Client: The target is a STAS domain-containing protein from Magnetospirillum: MQYKVQNDGNIALVVLEGQLDFSANDTFEKLLDTLKSSKPAKLVFDLSGLTTIDSVGLGLLYIASEDLQGVPVVLRNPQGYVARLLDLTDASKMFQIERM

The starting nanobody, numbered sequentially like the target, is: EVQLVESGGGLVQPGGSLRLSCAASGVTSPPLLMGWFRQAPGKGREFVATHLSILGGGRTNYADSVKGRFTISRDNAGNSVYLQMNSLRAEDTAVYYCLFIPEVFDPDEEEFEYWGQGTQVTVSS

In silico complex, binder last:
Amino acid sequence: MQYKVQNDGNIALVVLEGQLDFSANDTFEKLLDTLKSSKPAKLVFDLSGLTTIDSVGLGLLYIASEDLQGVPVVLRNPQGYVARLLDLTDASKMFQIERM
Amino acid sequence: EVQLVESGGGLVQPGGSLRLSCAASGVTSPPLLMGWFRQAPGKGREFVATHLSILGGGRTNYADSVKGRFTISRDNAGNSVYLQMNSLRAEDTAVYYCLFIPEVFDPDEEEFEYWGQGTQVTVSS
């Protein structure tokens, strides 16, 4: 997994690329530390470049929402299997899902 | 090939209880997720409950209409999922379907989610 953080005022836009799975754990934890330090008012994960996600990866997204208490988390443009999995897990109860 | 066998459906009075079971066979990897959906006559298939694998934190999710009345659980081996349904109401009448999503799937396969054939639950006085 690779990521890029693009700040737009108080909004953190995180573009994710590749596979959000168990191998991404250390990388994602470093990302969360960065996001906690910047204290954004809103966090957006752009999932358009994300090709796969497993149960660990989904758990990491939930951890991000819990660690950034009070910060709305938006999942933007999930594709293919990732989009289907988010629908089946009822992720909209935890995240706002945007399709553009 | 993954096969799902649901059981435990039946006829029950309002306020009663049923326990649904779903066993997966032909499993080549543990499930990422197992869960239950239901379909009432003339309606679309509706989310009921899901259980994320232990590797994903074991999170459970419930439809608002069943929260506090239904409990999803899995055995330690992870190939069976259960739905304990308490305080049943007439609106719970539906065919209940088991869902299995493998932790590891082949993206070239046309099917990466597996559904059972369904078990009928009827709540009637």

Consultant: All structures and binding outcomes here are computed predictions, and none comes from an assay.

Client: In CDR3, the binder's Ile101 rests against the target's Leu85 and Leu88. Would I101R tighten or loosen the grip?

Consultant: Loosen it sharply, the predictions say. The mutant has no reliable docked position, probably because a charged side chain is costly to bury against two leucines.

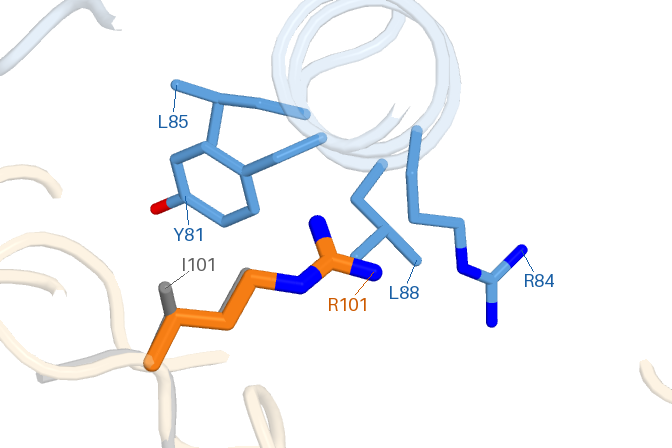
I101R overlaid on the earlier pose near Tyr81, Arg84, Leu85 and Leu88, with the old side chain gray, the new one orange and target residues blue. Throughout, dashed lines are the polar contacts of just the one model drawn; the description keeps to bonds found in a majority of the models.

Client: The binder's Glu113, also in CDR3, forms a salt bridge with the target's Arg84. Which way does binding move with E113T?

Consultant: Steeply downward in the prediction, with no dependable pose. Threonine is short and neutral, so losing the charge pair is the likely cause.

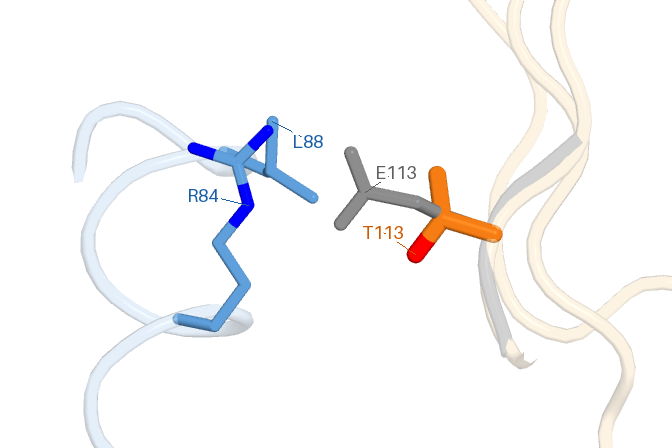
E113T overlaid on the earlier pose, beside target Arg84 and Leu88.

Client: Gly56, in the binder's CDR2, just grazes the target's Ser55, Val56 and Gly59. What's the binding outcome of G56H?

Consultant: A predicted reduction. The placement becomes uncertain. There may be too little room for a ring, or the loop may need glycine's flexibility.

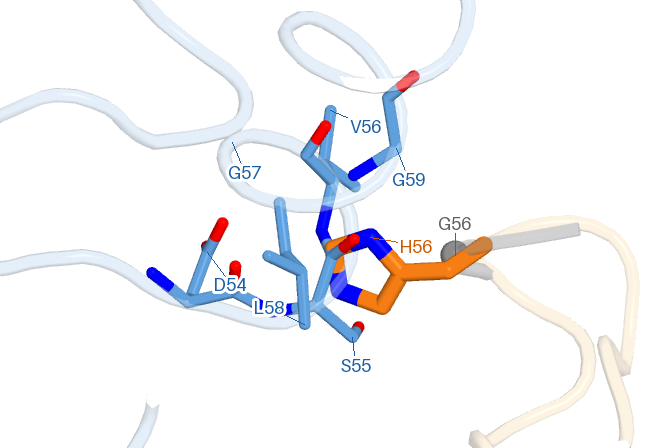
G56H overlaid on the earlier pose, near target Ser55, Val56 and Gly59.

Client: The binder's CDR3 residue Phe105 lies against the target's Tyr81. What happens if we go with F105G?

Consultant: Nothing really; predicted binding is roughly unchanged. Glycine makes no lasting contact, which suggests this ring contributes little. The starting design remains the running best.

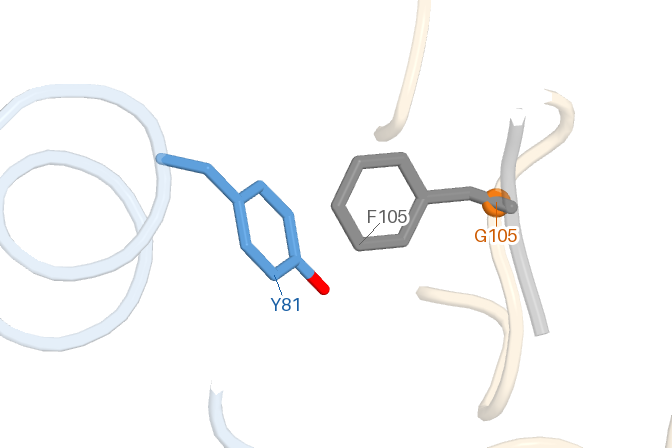
F105G with target Tyr81.

Client: Arg59, in the binder's CDR2, leans on the target's Tyr62. What is the net effect of R59N?

Consultant: A net loss in predicted binding, and no trustworthy pose. Asparagine probably lacks the reach to lie along that ring, and it has no charge for the nearby acidic groups.

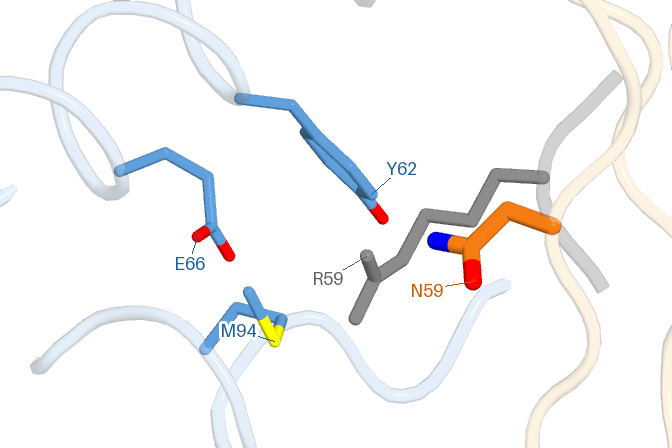
R59N with target Tyr62, Glu66 and Met94.

Client: Back to the binder's Ile101, against the target's Leu85 and Leu88. Would I101D tighten or loosen the grip?

Consultant: Loosen it, as modelled, again without a settled pose. Both charges fare poorly, so this patch appears to want a nonpolar partner.

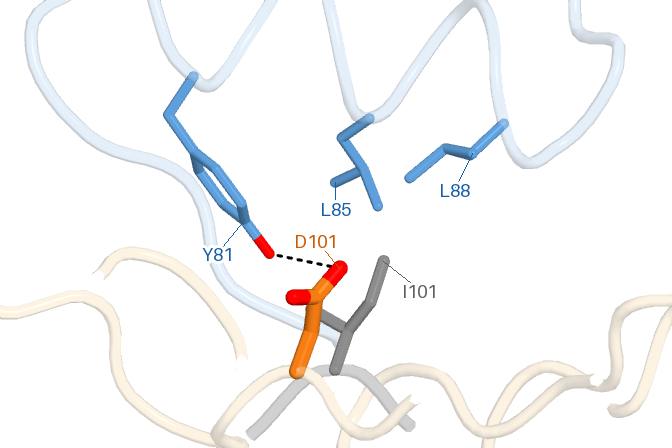
I101D with target Tyr81, Leu85 and Leu88.

Client: For E113A, at the binder glutamate that pairs with the target's Arg84, what is the direction of any change?

Consultant: Downward: computed binding deteriorates greatly, and the docking is unreliable. Two different neutral replacements now point to the salt bridge as an anchor.

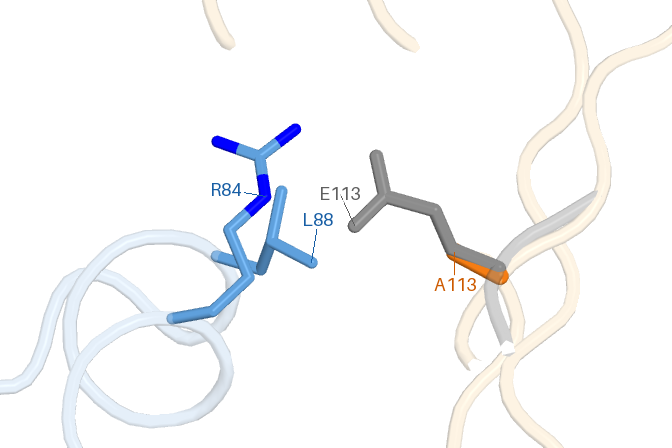
E113A overlaid on the earlier pose, beside target Arg84 and Leu88.

Client: The binder's Ser53, in CDR2, hydrogen-bonds to the target's Ser55. What's the outcome of S53A?

Consultant: A large predicted improvement, making this the running best. Alanine only brushes target Ser55, but its neighbors shift: binder Leu52 reaches target Thr89, and binder Ile54 settles against target Ser55 and Leu58. Binder Leu32 and Leu33 lose target Asp54 and Thr89, respectively. The loop may seat better, though these contacts don't clearly explain so large a gain.

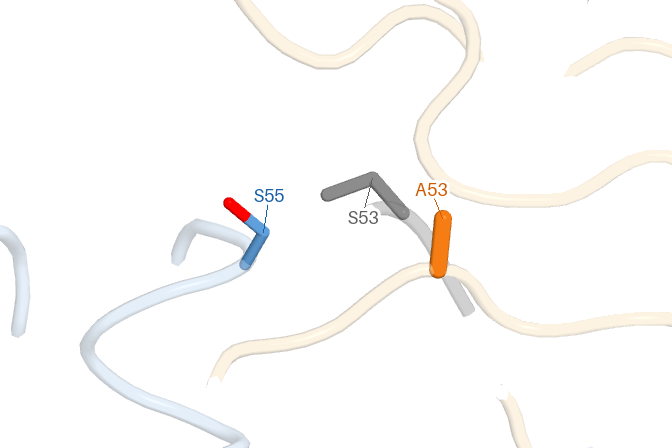
S53A with target Ser55.

Client: In CDR1, the binder's Leu32 now touches the target's Ser55 and Leu85. What happens if we go with L32I?

Consultant: Predicted binding improves, so L32I joins S53A in the running best. Isoleucine keeps both contacts and adds target Asp54. Binder Leu33 gains target Leu88, binder Leu52 gains target Tyr62, and binder Arg59 pairs with target Glu66, while binder Glu103 loses some packing against target Ser55. Branching nearer the backbone may fit this spot better while keeping the same nonpolar bulk.

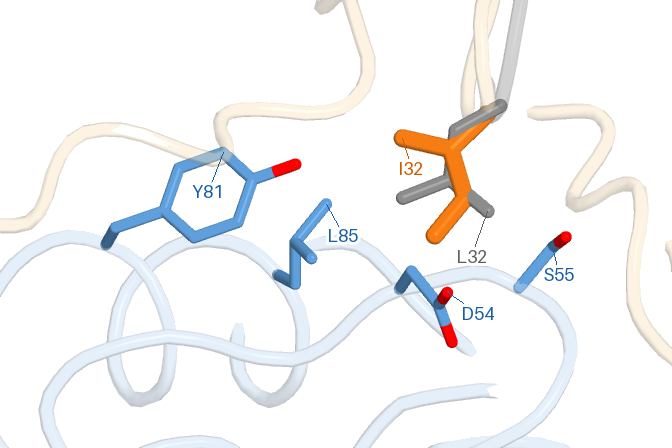
L32I with target Asp54, Ser55, Tyr81 and Leu85.

Client: That binder Ile32 sits against the target's Asp54, Ser55 and Leu85. What is the net effect of I32K?

Consultant: A heavy predicted loss, with no credible pose. Lysine might seem a good partner for target Asp54, but its charge would probably be buried near target Leu85.

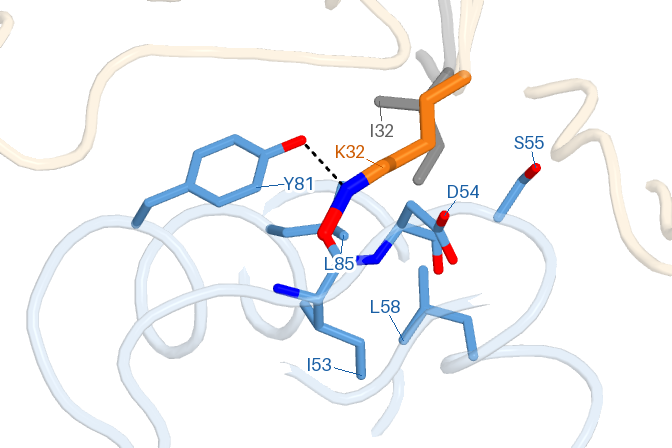
I32K with target Asp54, Ser55, Leu58 and Leu85.

Client: Would I32T, at the same binder isoleucine with those three contacts, tighten or loosen the grip?

Consultant: Loosen it greatly, by prediction. Threonine still meets target Ser55 and Leu85 but loses Asp54. Binder Ile101 gains target Leu88, yet binder Arg59 loses a salt bridge to target Asp90, and binder Val104 loses a backbone hydrogen bond to target Tyr81. Threonine branches like isoleucine, so size and hydrophobicity seem to matter as well.

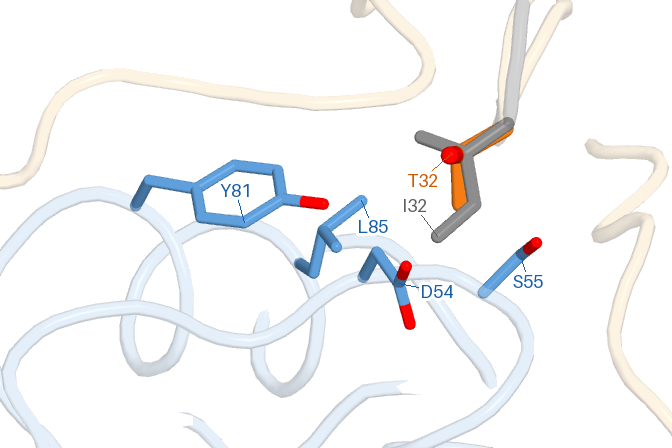
I32T with target Asp54, Ser55, Tyr81 and Leu85.

Client: The binder's Leu52, in CDR2, nestles against the target's Leu58, Tyr62 and Thr89. Which way does binding move with L52R?

Consultant: Downward in the model. Arginine keeps only target Leu58, and binder Ile54 comes away from target Ser55, Leu58 and Gly59, although binder Pro107 gains target Tyr81. A long, charged side chain on this largely nonpolar surface probably unseats the loop.

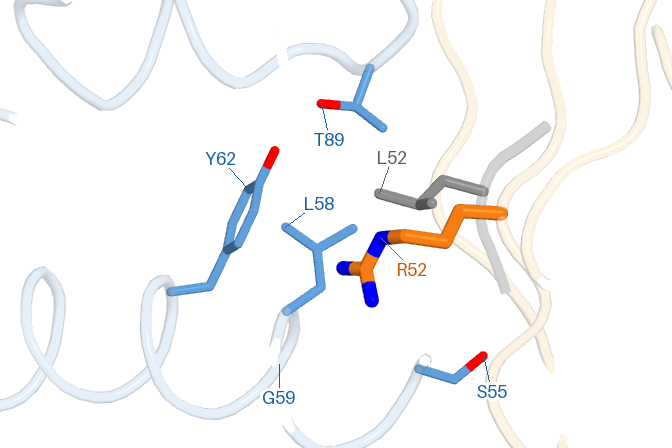
L52R with target Leu58, Tyr62 and Thr89.

Client: Asp106, in the binder's CDR3, scarcely reaches the target's Thr52. What's the outcome of D106N?

Consultant: No meaningful shift is predicted, so it isn't kept. Asparagine has no consistent target contact, though binder Val104 gains a backbone hydrogen bond to target Thr52. The charge at this peripheral position seems unimportant.

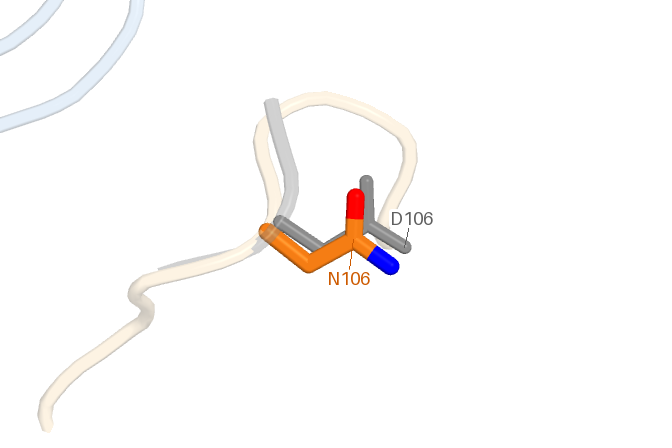
D106N, with no target residue close enough to draw.

Client: The binder's Arg59 now lies against the target's Tyr62 and Asp90, with salt bridges to Glu66 and Asp90. What happens if we go with R59K?

Consultant: Predicted binding gets weaker. Lysine retains target Tyr62 but neither salt bridge. Binder Leu52 and Ile54 also lose that tyrosine, and binder Ile54 loses target Ser55, while binder Ile32 gains target Leu58. Positive charge alone looks insufficient: arginine's broad, flat tip can probably span two acids in a way that neither lysine nor asparagine can.

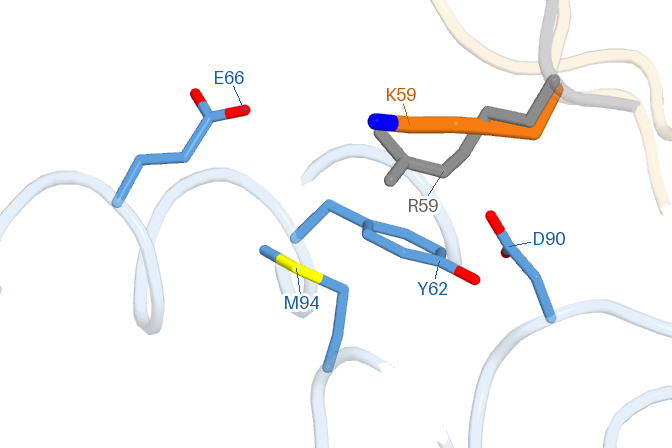
R59K with target Tyr62, Glu66, Asp90 and Met94.

Client: The binder's Phe112, in CDR3, contacts the target's Tyr81 and Arg84. What is the net effect of F112I?

Consultant: A net gain in predicted binding, and it enters the running best. Isoleucine touches only target Tyr81. Binder Pro107 gains that tyrosine and loses target Thr51, while binder Val104 switches its backbone hydrogen bond from the tyrosine to target Thr52. Binder Glu113 packs less against target Arg84 but keeps the salt bridge. The smaller side chain may let CDR3 settle more comfortably around the tyrosine.

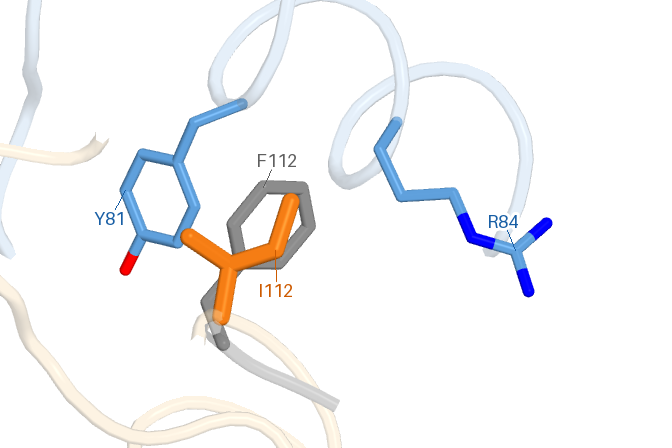
F112I with target Tyr81 and Arg84.

Client: The binder's Ile101 now rests on the target's Tyr81 and Leu85. Would I101T tighten or loosen the grip?

Consultant: Loosen it considerably, according to the prediction. Threonine holds only target Leu85. Binder Phe37 and Thr50 lose target Leu88, and binder Arg59 loses its bridge to target Asp90, despite new contacts with target Arg84, Thr89 and Lys93. Even an uncharged polar residue seems a poor substitute for isoleucine's nonpolar bulk.

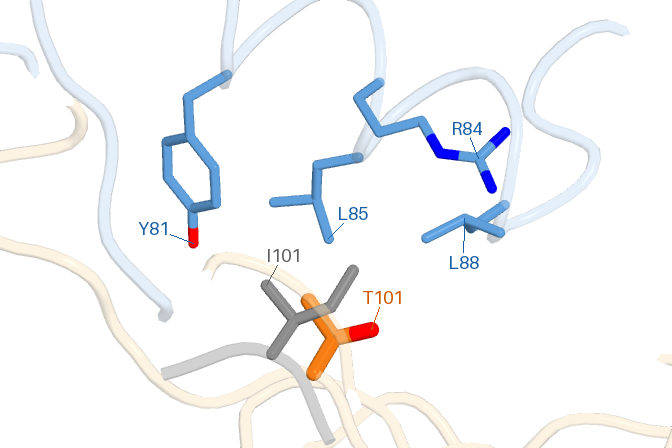
I101T with target Tyr81, Arg84, Leu85 and Leu88.

Client: The binder's Ala53 makes only glancing contact with the target's Ser55. For A53S, what is the direction of any change?

Consultant: No real change is predicted, so alanine stays. Serine also just skims target Ser55, without its earlier hydrogen bond. Binder Arg59 gains packing against target Asp90, and binder Leu99 loses target Leu88. Alanine's earlier advantage may therefore depend on the surrounding residues, rather than on any simple dislike of serine.

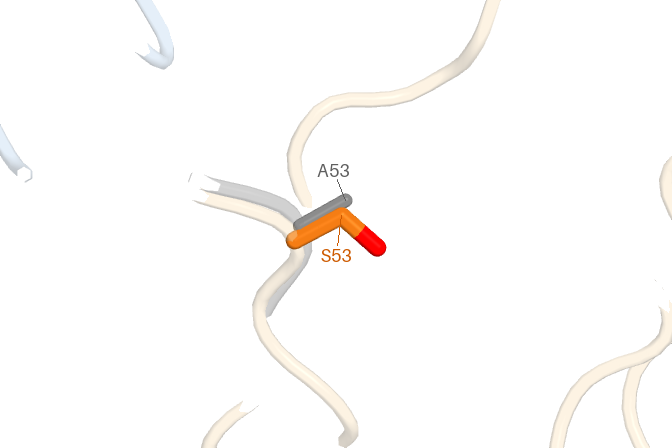
A53S, with no target residue close enough to draw.

Client: Which design comes out best overall?

Consultant: The one carrying S53A, L32I and F112I. It has a confidently modelled interface and is predicted to bind far better than the start: EVQLVESGGGLVQPGGSLRLSCAASGVTSPPILMGWFRQAPGKGREFVATHLAILGGGRTNYADSVKGRFTISRDNAGNSVYLQMNSLRAEDTAVYYCLFIPEVFDPDEEEIEYWGQGTQVTVSS

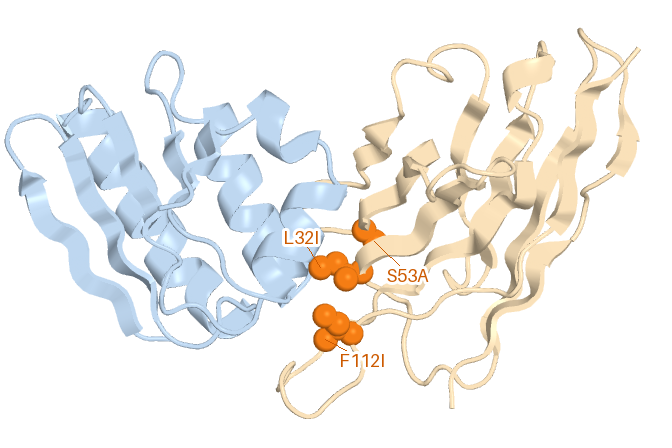
The final complex, with the target pale blue, the binder pale orange and the side chains that differ from the start as orange spheres.

Client: What does this target want from a binder?

Consultant: The predictions favor nonpolar cover for its helices, secured by specific charge pairs. Around target Tyr81 and Leu85, they favor isoleucine at binder positions 32, 101 and 112. Against target Leu58, Tyr62 and Thr89, they favor binder Leu52. Binder Glu113 suits target Arg84, and binder Arg59 suits target Glu66 and Asp90. Binder Leu33, Phe37 and Leu99 cover target Leu88, and binder Ile54 and Leu55 line the helix running from target Ser55 to Ile63, though no mutant tests these directly.

Binder positions 105 and 106 look tolerant, and position 53 takes alanine or serine once the other replacements are present. The predictions argue against charged or small polar side chains at binder positions 32 and 101, arginine at 52, a bulky residue at 56, a neutral one at 113, and giving up arginine at 59, even for lysine.